Minibinder design against an NlpC/P60 domain

A tyrosine on a surface loop is the landmark of this site on the target, an NlpC/P60 domain-containing protein from Pseudomonadota. Another loop nearby presents histidines, a methionine and a leucine. The binder is a helical protein of 74 residues. Every structure and binding outcome described here is a computational prediction, not a measurement.

Target sequence: MDQRAAVVLEALSFEGTAYHHMGRLKIKRGADGAVLDRGGVDCAQLPFLVYYNAGLIPFIPLEYYPEEWFVHRSEERFLATIEAYAHQVEEPKPGDLAIWKFGRCFSHSAIVIDPAWPAIIHSVRSAGCVLRDSGLGGHHADKPRRFYSLW

Starting binder: LRILDELEERFRAMNPEIFRLFLEFKARAERKGRISEKDFAEFFYASQQYAEENDLVGFLFELFDQIEEAVRRQ

Computed backbone of the complex, before any changes:
């Protein structure tokens, strides 16, 4: 299986996972699709768990960050961690990472999915879960944005 | 801290491996006289796998939130 396709498939399997600050646990479903445990991931943890589950990066224990860290903190800890494993690209492909500067630092992320950007999947606190969305809509529209690729 | 004493029985009842990790975390907090954010994160990441394997994720997250509140008030 193509690694990009594996990443997209893994990311989509998180759909419906609950939002939880610093959580790294995927939704658990039974054989009939019934939700057994909603898990919990936040907007920063989701891509690290997806890429880890796809076998592309090691487990990366992100440093503790309080909720709303981007309101008060300008240090680019999240971005620096991403740049250790990925490189910036101008045009994303499915499986690539999109990140936004919410507040004072780059602090929100999504995985680009099929068919192409702006189709994304991300974990959103206001929605309470991981969901498919558009990278050009809502609160994303006017925020500085970058794309990163493992490939 | 006091919150860690209050939660000890909750962790004991939850799972033996999570309880072991909690006790190590608590011992470090007692030696330091405060809850270290690094120690808390390490405990949380290590415990999540066991919680998933034993269907305890909701309980773990509930207790995490209580400890995080205490960390914020330090």
């Amino acid at each position: 299986m193509d690694q990009r396709a594996a990443v997209v498939l893994e990311a989509l399997s998180f759909e419906g996972t609950a939002y939880h600050h610093m959580g790294r646990l995927k939704i658990k479903r039974g054989a009939d699709g019934a939700v057994l445990d909603r898990g919990g991931v936040d907007c920063a943890q989701l891509p690290f768990l997806v890429y880890y589950n796809a076998g592309l990066i090691p487990f990366i224990p992100l440093e503790y960050y309080p909720e709303e860290w981007f309101v008060h903190r300008s240090e680019e800890r999240f971005l620096a961690t991403i740049e250790a494993y990925a490189h910036q690209v101008e045009e994303p492909k499915p499986g690539d990472l999109a990140i936004w500067k919410f507040g004072r630092c780059f602090s929100h992320s999504a995985i680009v999915i099929d068919p192409a950007w702006p189709a994304i999947i991300h974990s959103v606190r206001s929605a309470g879960c991981v969901l498919r969305d558009s990278g050009l809509g809502g609160h994303h529209a006017d925020k500085p944005r970058r794309f990163y690729s493992l490939w | 801290l006091r919150i860690l004493d209050e939660l000890e029985e909750r962790f004991r009842a939850m799972n033996p491996e999570i309880f072991r990790l909690f006790l190590e975390f608590k011992a470090r907090a007692e030696r330091k006289g405060r809850i270290s954010e690094k120690d808390f994160a390490e405990f949380f990441y290590a415990s999540q796998q066991y919680a998933e394997e034993n269907d305890l994720v909701g309980f773990l997250f509930e207790l995490f939130d209580q400890i995080e509140e205490a960390v914020r008030r330090q």

At the start, binder helix 3 lies across target Y64, M22 and L25, with binder Y45 reaching target R24, Q45, F59, P61 and L62. Helix 4 meets target H20 and H21. Mutated positions are always the binder's. Each trial is built on and compared with the reference, the best design up to that point.

Trial 1. E to Q at position 52, in helix 3, improves predicted binding. The glutamate only rests against target L25. Glutamine keeps that contact, reaches target K28, and hydrogen bonds to target D37 and the backbone of target K26. An amide can donate hydrogen bonds where a carboxylate cannot, which may outweigh the loss of binder D55's salt bridge to target K28. This design becomes the reference.

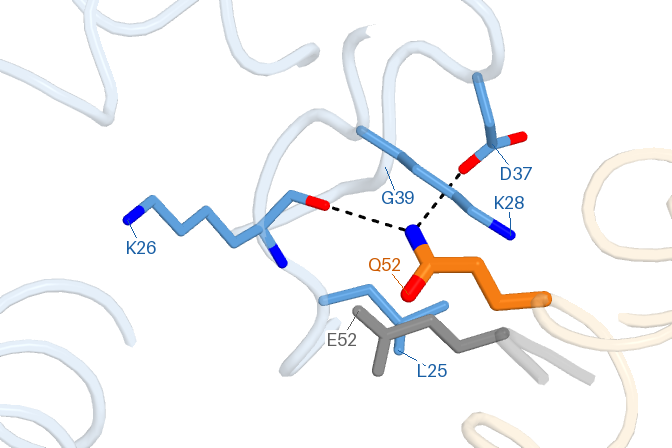
E to Q at position 52 near target L25, K26, K28 and D37, with the old side chain gray, the new one orange and target residues blue. These views use one predicted model apiece and draw its polar contacts as dashes; the text counts only contacts that most of the models share.

Trial 2. With F to M at position 44 and E to Q at position 68, predicted binding is improved. The flexible methionine keeps phenylalanine's contact with target M22 and also reaches target Y64. In helix 4, glutamine still touches target H21 and Y64 but lacks the glutamate's hydrogen bonds. Neither mutation can be credited alone, and both are carried forward.

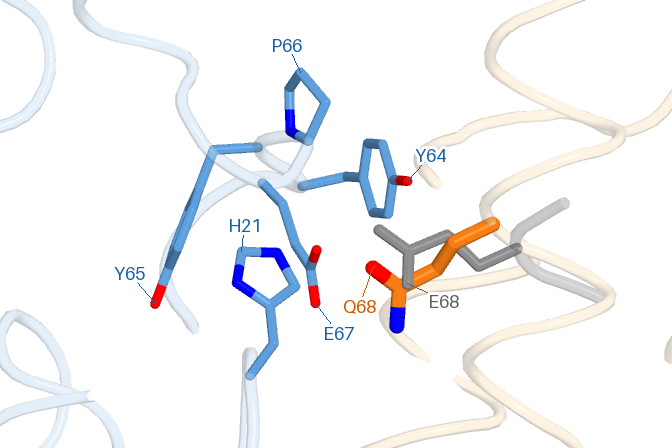
E to Q at position 68, with target H21, Y64 and E67.

Trial 3. M to N at position 44 and F to G at position 61 greatly reduce predicted binding. In the reference, M44 covers target M22 and Y64, while F61 in helix 4 lies against target H20 and G23. The variant cannot be placed reliably on the target, plausibly because both helices lose nonpolar surface at once.

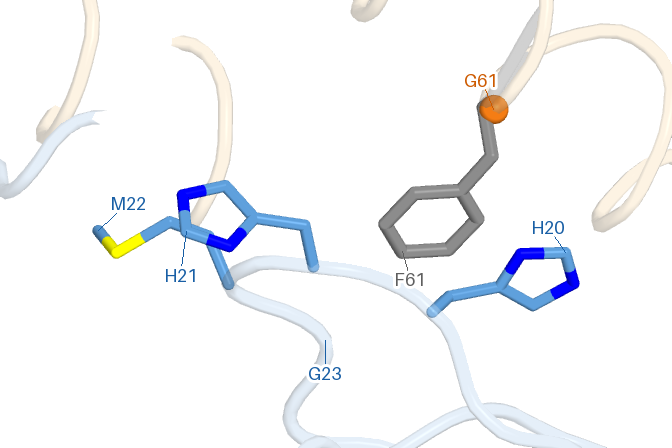
F to G at position 61, overlaid on the earlier pose, with target H20, M22 and G23.

Trial 4. A to K at position 41, together with F to M at position 61, leaves predicted binding sharply reduced. Again no dependable complex emerges. Lysine may be too long for the spot alanine fills against target Y64, and methionine lacks the flat ring that lies on target H20 and G23. Either could be responsible.

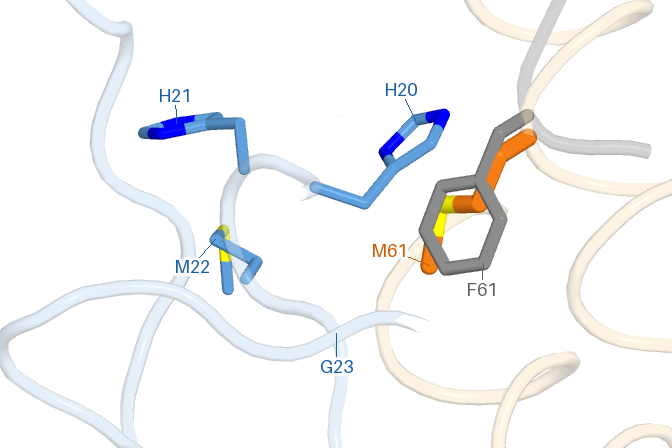
F to M at position 61, beside target H20, H21 and G23.

Trial 5. Q to R at position 49 leaves predicted binding essentially unchanged. Both side chains only graze target L25 from helix 3, so the added charge seems to find little use. The reference stays.

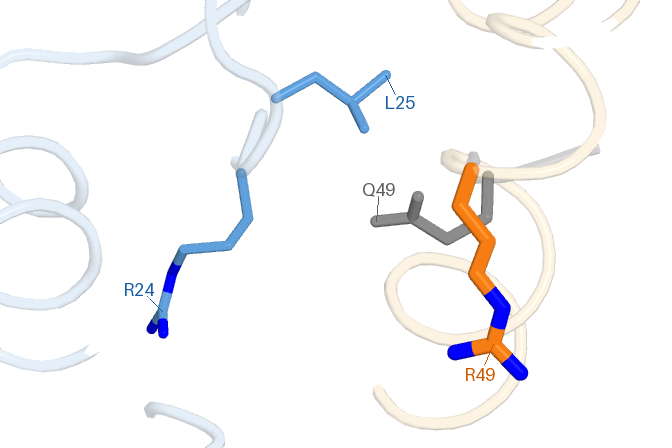
Q to R at position 49, near target R24 and L25.

Trial 6. F to W at position 11, D to G at position 55 and R to E at position 72 together improve predicted binding. Position 11, in helix 1, is off the interface with either residue. Glycine in the binder's loop removes a negative charge close to target D37. At 72, where arginine has no lasting contact, glutamate hydrogen bonds to target Y64 and touches target P66. Relieved repulsion and the new bond are both possible causes, and all three mutations enter the reference.

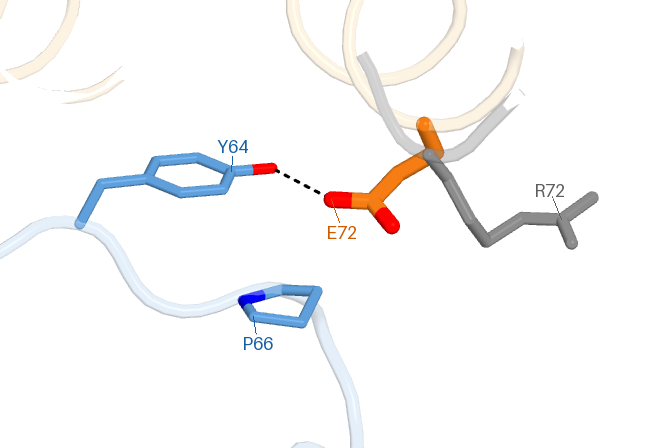
R to E at position 72, with target Y64 and P66.

Trial 7. A to M at position 41 and V to I at position 57 reduce predicted binding by a wide margin. Methionine extends beyond target Y64 to target M22 and E63, but binder M44 loses target Y64 and binder Y45 loses target M22 and Q45. Isoleucine in the loop keeps valine's contact with target L25 but not with target D37. Bulk at 41 may displace its neighbors, which would also fit the lysine in trial 4.

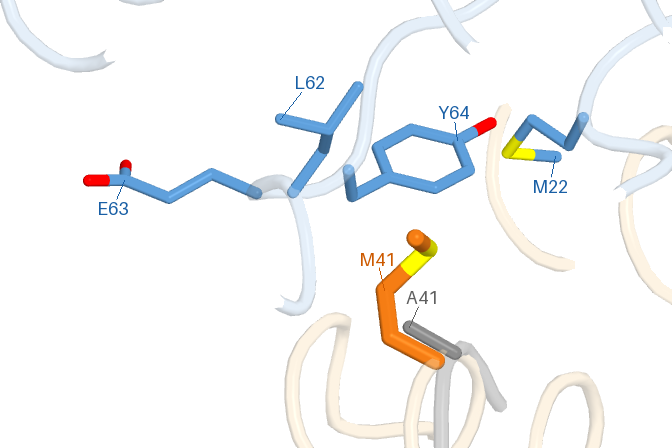
A to M at position 41, among target M22, E63 and Y64.

Trial 8. After E to V at position 37, F to V at position 40 and M to Y at position 44, predicted binding is much reduced. Both valines still touch target Y64, but the tyrosine meets only target M22, and binder E72 loses its hold on target Y64 and P66. Reshaping so much of the surface around target Y64 probably spoils the fit, though no single mutation is isolated.

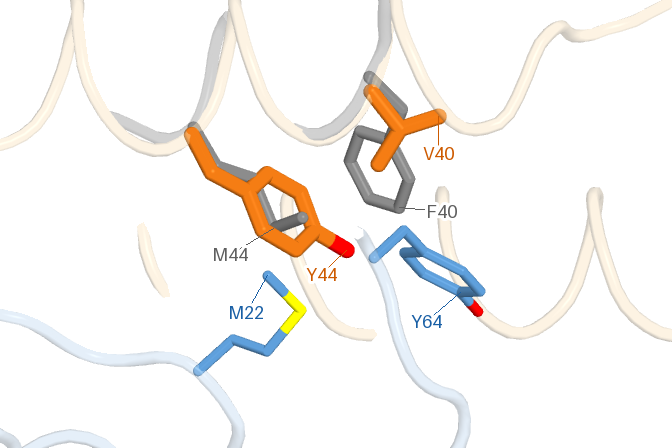
M to Y at position 44 and F to V at position 40, with target M22 and Y64.

Trial 9. M to F at position 44 makes no clear difference to predicted binding. The ring keeps target M22 and trades target Y64 for target G23, while binder F64 gains target H20 and H21. Either nonpolar residue appears to serve, which hints that the gain in trial 2 owes more to position 68. The reference keeps methionine.

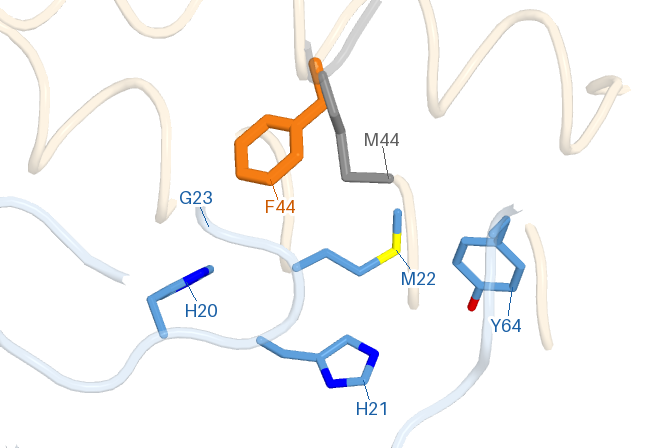
M to F at position 44, with target M22, G23 and Y64.

Trial 10. Y to E at position 45 and Q to R at position 49 reduce predicted binding. The tyrosine spans target M22, R24, Q45, F59, P61 and L62. Glutamate forms a salt bridge with target R24 and keeps the hydrogen bond to the target L62 backbone, but gives up target M22, Q45 and P61. Arginine now touches target F59. Since that mutation is neutral alone in trial 5, the likelier cause is that a salt bridge cannot replace the ring's broad coverage.

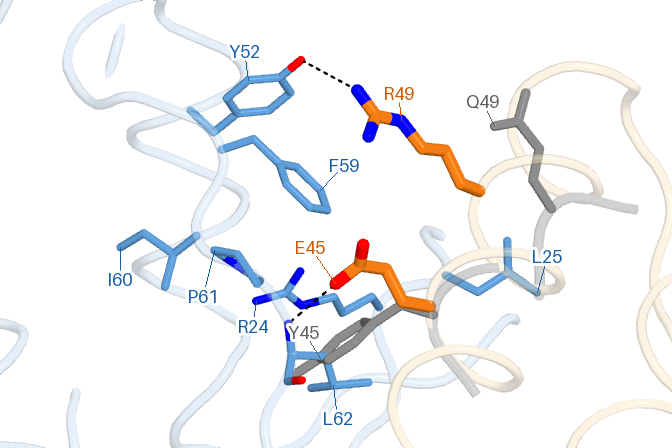
Y to E at position 45 and Q to R at position 49, with target R24, F59, P61 and L62.

Trial 11. F to Q at position 61 and E to M at position 72 bring a large reduction in predicted binding. Glutamine keeps target H20 but loses target G23 and G40, and methionine drops the glutamate's contacts with target Y64 and P66. Glycines leave backbone exposed for a flat ring to lie on, which may explain why every replacement of binder F61 fares badly, although each comes with a second mutation.

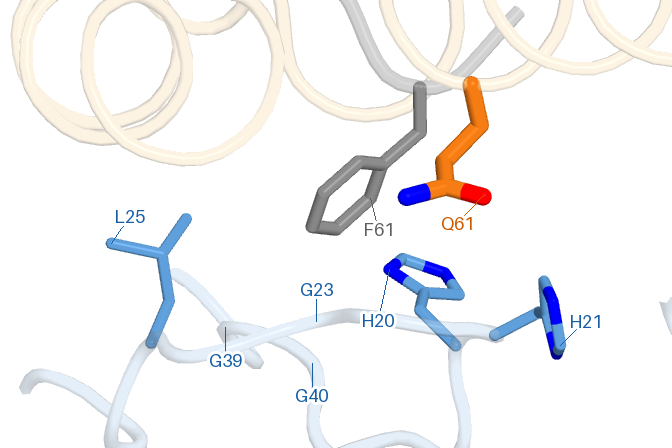
F to Q at position 61, near target H20, G23 and G40.

Trial 12. With Q to L at position 48 and E to R at position 72, predicted binding is heavily reduced. The glutamine in helix 3 hydrogen bonds to the backbone of target M22 and R24. Leucine sits against target R24 and L25 but cannot form such bonds, and binder Y45 loses target M22 and Q45. Arginine lets go of target Y64 and P66, but earlier references carry it too, so position 48 is the stronger suspect.

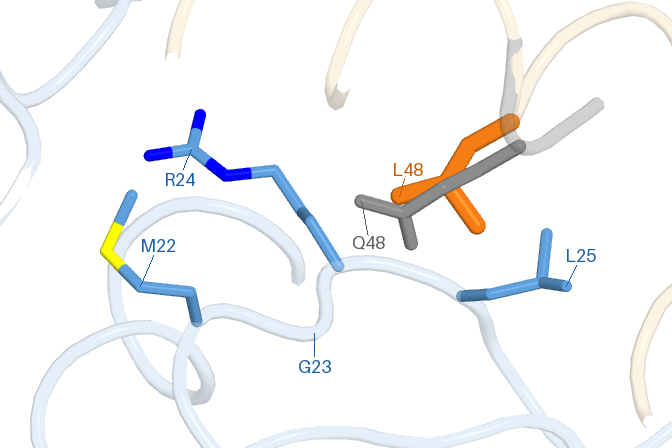
Q to L at position 48, against target M22, G23, R24 and L25.

Trial 13. Q to F at position 48, Q to K at position 52 and D to H at position 65 severely reduce predicted binding. The variant has no trustworthy bound arrangement. The mutations remove both amides that bond to the backbone around target L25, along with the aspartate that bonds to target H20. Lysine may also be repelled by target K28, but the effects cannot be separated.

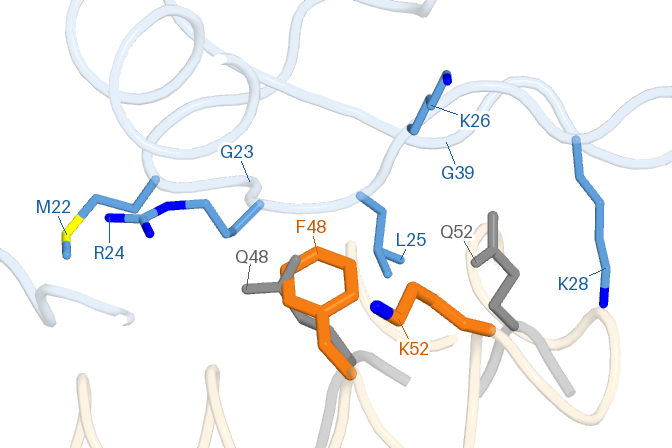
Q to F at position 48 and Q to K at position 52, overlaid on the earlier pose, with target R24, L25, K26 and K28.

Trial 14. Q to I at position 52 reduces predicted binding. Isoleucine touches target L25, K28 and D37 but cannot hydrogen bond to target D37 or the target K26 backbone. Binder E72 also loses its bond to target Y64. Taken with trial 1, this suggests that position 52 benefits from a neutral hydrogen-bonding group.

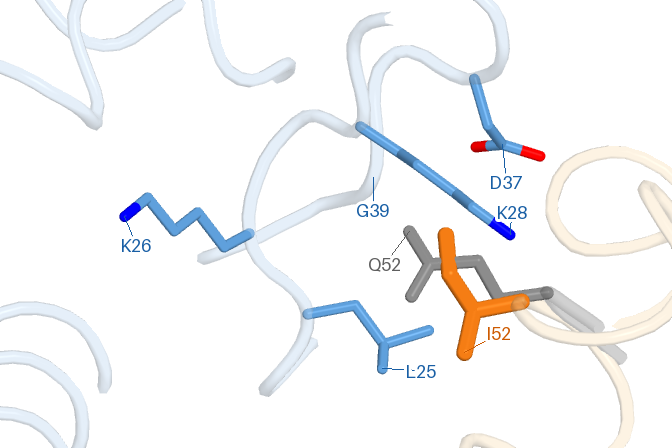
Q to I at position 52, with target L25, K26, K28 and D37.

Trial 15. E to L at position 37 and E to A at position 72 leave predicted binding about the same. Leucine leans on target Y64 as the glutamate does, while alanine gives up the hydrogen bond to target Y64 and the contact with target P66. That bond therefore looks dispensable, pointing further toward positions 61 and 48 in trials 11 and 12. Neither mutation is kept.

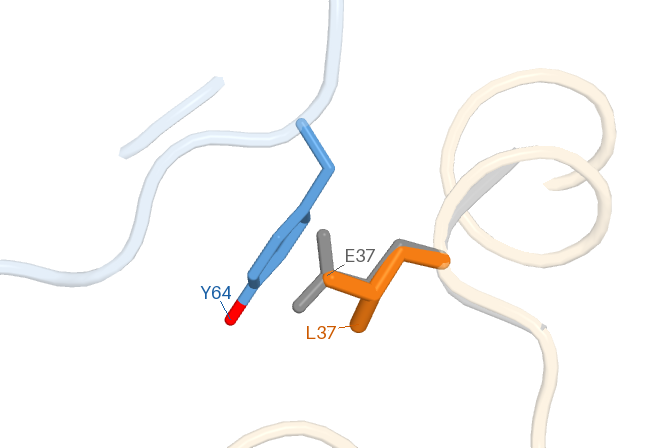
E to L at position 37, beside target Y64.

Trial 16. E to K at position 37 and L to D at position 60 give improved predicted binding. Lysine touches target Y64 like its predecessor, and neither residue at 60 makes a lasting contact. The surrounding loop shifts, however: the backbone of binder G58 bonds to target D37, and binder F59 and A51 meet target L25, while binder Q52 loses its bond to target D37. Aspartate just before helix 4 may stabilize the start of the helix and so reshape the loop. This design becomes the reference.

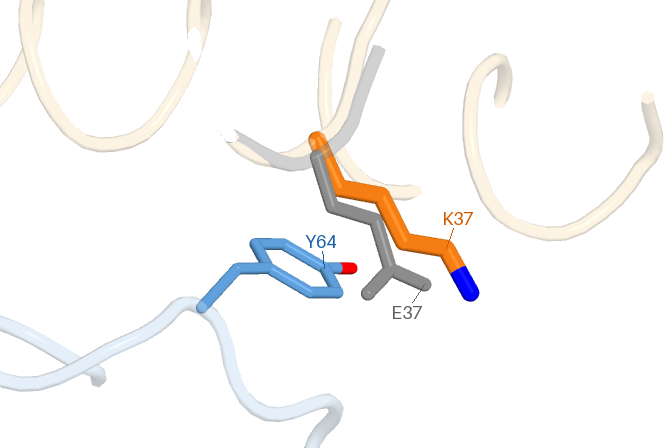
E to K at position 37, beside target Y64.

Trial 17. L to H at position 56 has no appreciable effect on predicted binding. Either loop residue only brushes target K28 and D37, so this edge position seems tolerant. The reference stays.

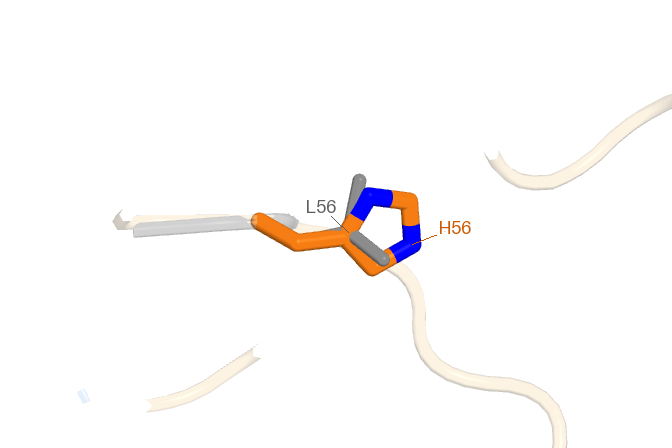
L to H at position 56, with no target residue close enough to draw.

Trial 18. With F to Y at position 59, predicted binding is reduced. Both rings lie against target L25, and the backbone bond to target D37 persists. Binder Q48, however, loses its bond to the target M22 backbone and its contacts with target G23 and R24. The added hydroxyl may disturb it indirectly, though the local contacts do not show how.

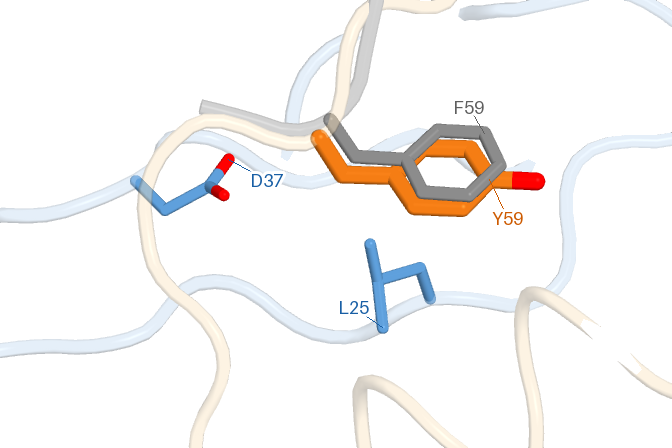
F to Y at position 59, with target L25 and D37.

Trial 19. K to E at position 37 leaves predicted binding effectively unchanged. Both residues rest on target Y64, so charge seems to matter little here. This reversal suggests that the gain in trial 16 comes mainly from aspartate at 60. The reference keeps lysine.

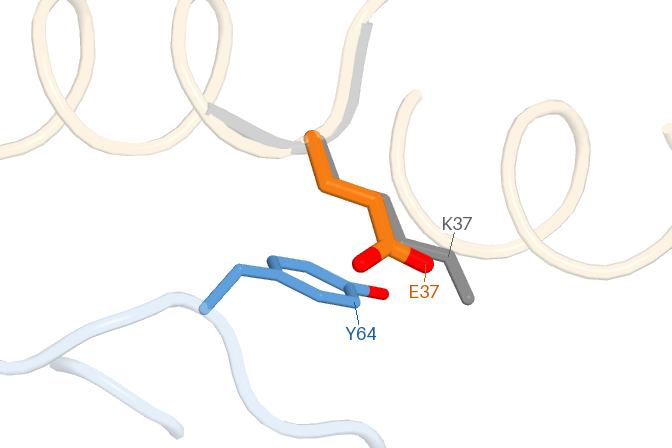
K to E at position 37, beside target Y64.

The best design overall is that of trial 16, with a confidently modelled interface and predicted binding greatly improved over the start. It carries W11, K37, M44, Q52, G55, D60, Q68 and E72.

Final binder: LRILDELEERWRAMNPEIFRLFLEFKARAERKGRISKKDFAEFMYASQQYAQENGLVGFDFELFDQIQEAVERQ

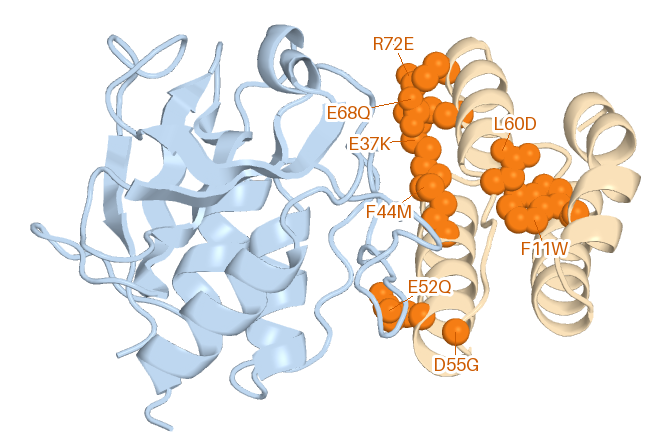
The final complex, with the target pale blue, the binder pale orange and side chains that differ from the start as orange spheres.

For this target, the predictions favor aromatic rings at binder positions 45 and 61: tyrosine spanning the patch from target M22 to L62, and phenylalanine over target H20, G23 and G40. They favor glutamines at 48 and 52 to bond with the backbone of the target loop from M22 to K26, methionine or phenylalanine at 44 against target M22, and a small residue at 41, beside F40, against target Y64. The binder's loop does best with glycine at 55, phenylalanine at 59 and aspartate at 60, while positions 37, 49, 56 and 72 tolerate the changes seen in the neutral trials. The changes to avoid are bulk at 41, loss of either main ring, nonpolar replacements for the glutamines at 48 and 52, and a hydroxyl at 59. Among these, only the effects at 52 and 59 are seen in single mutations, and the rest are inferred from combinations.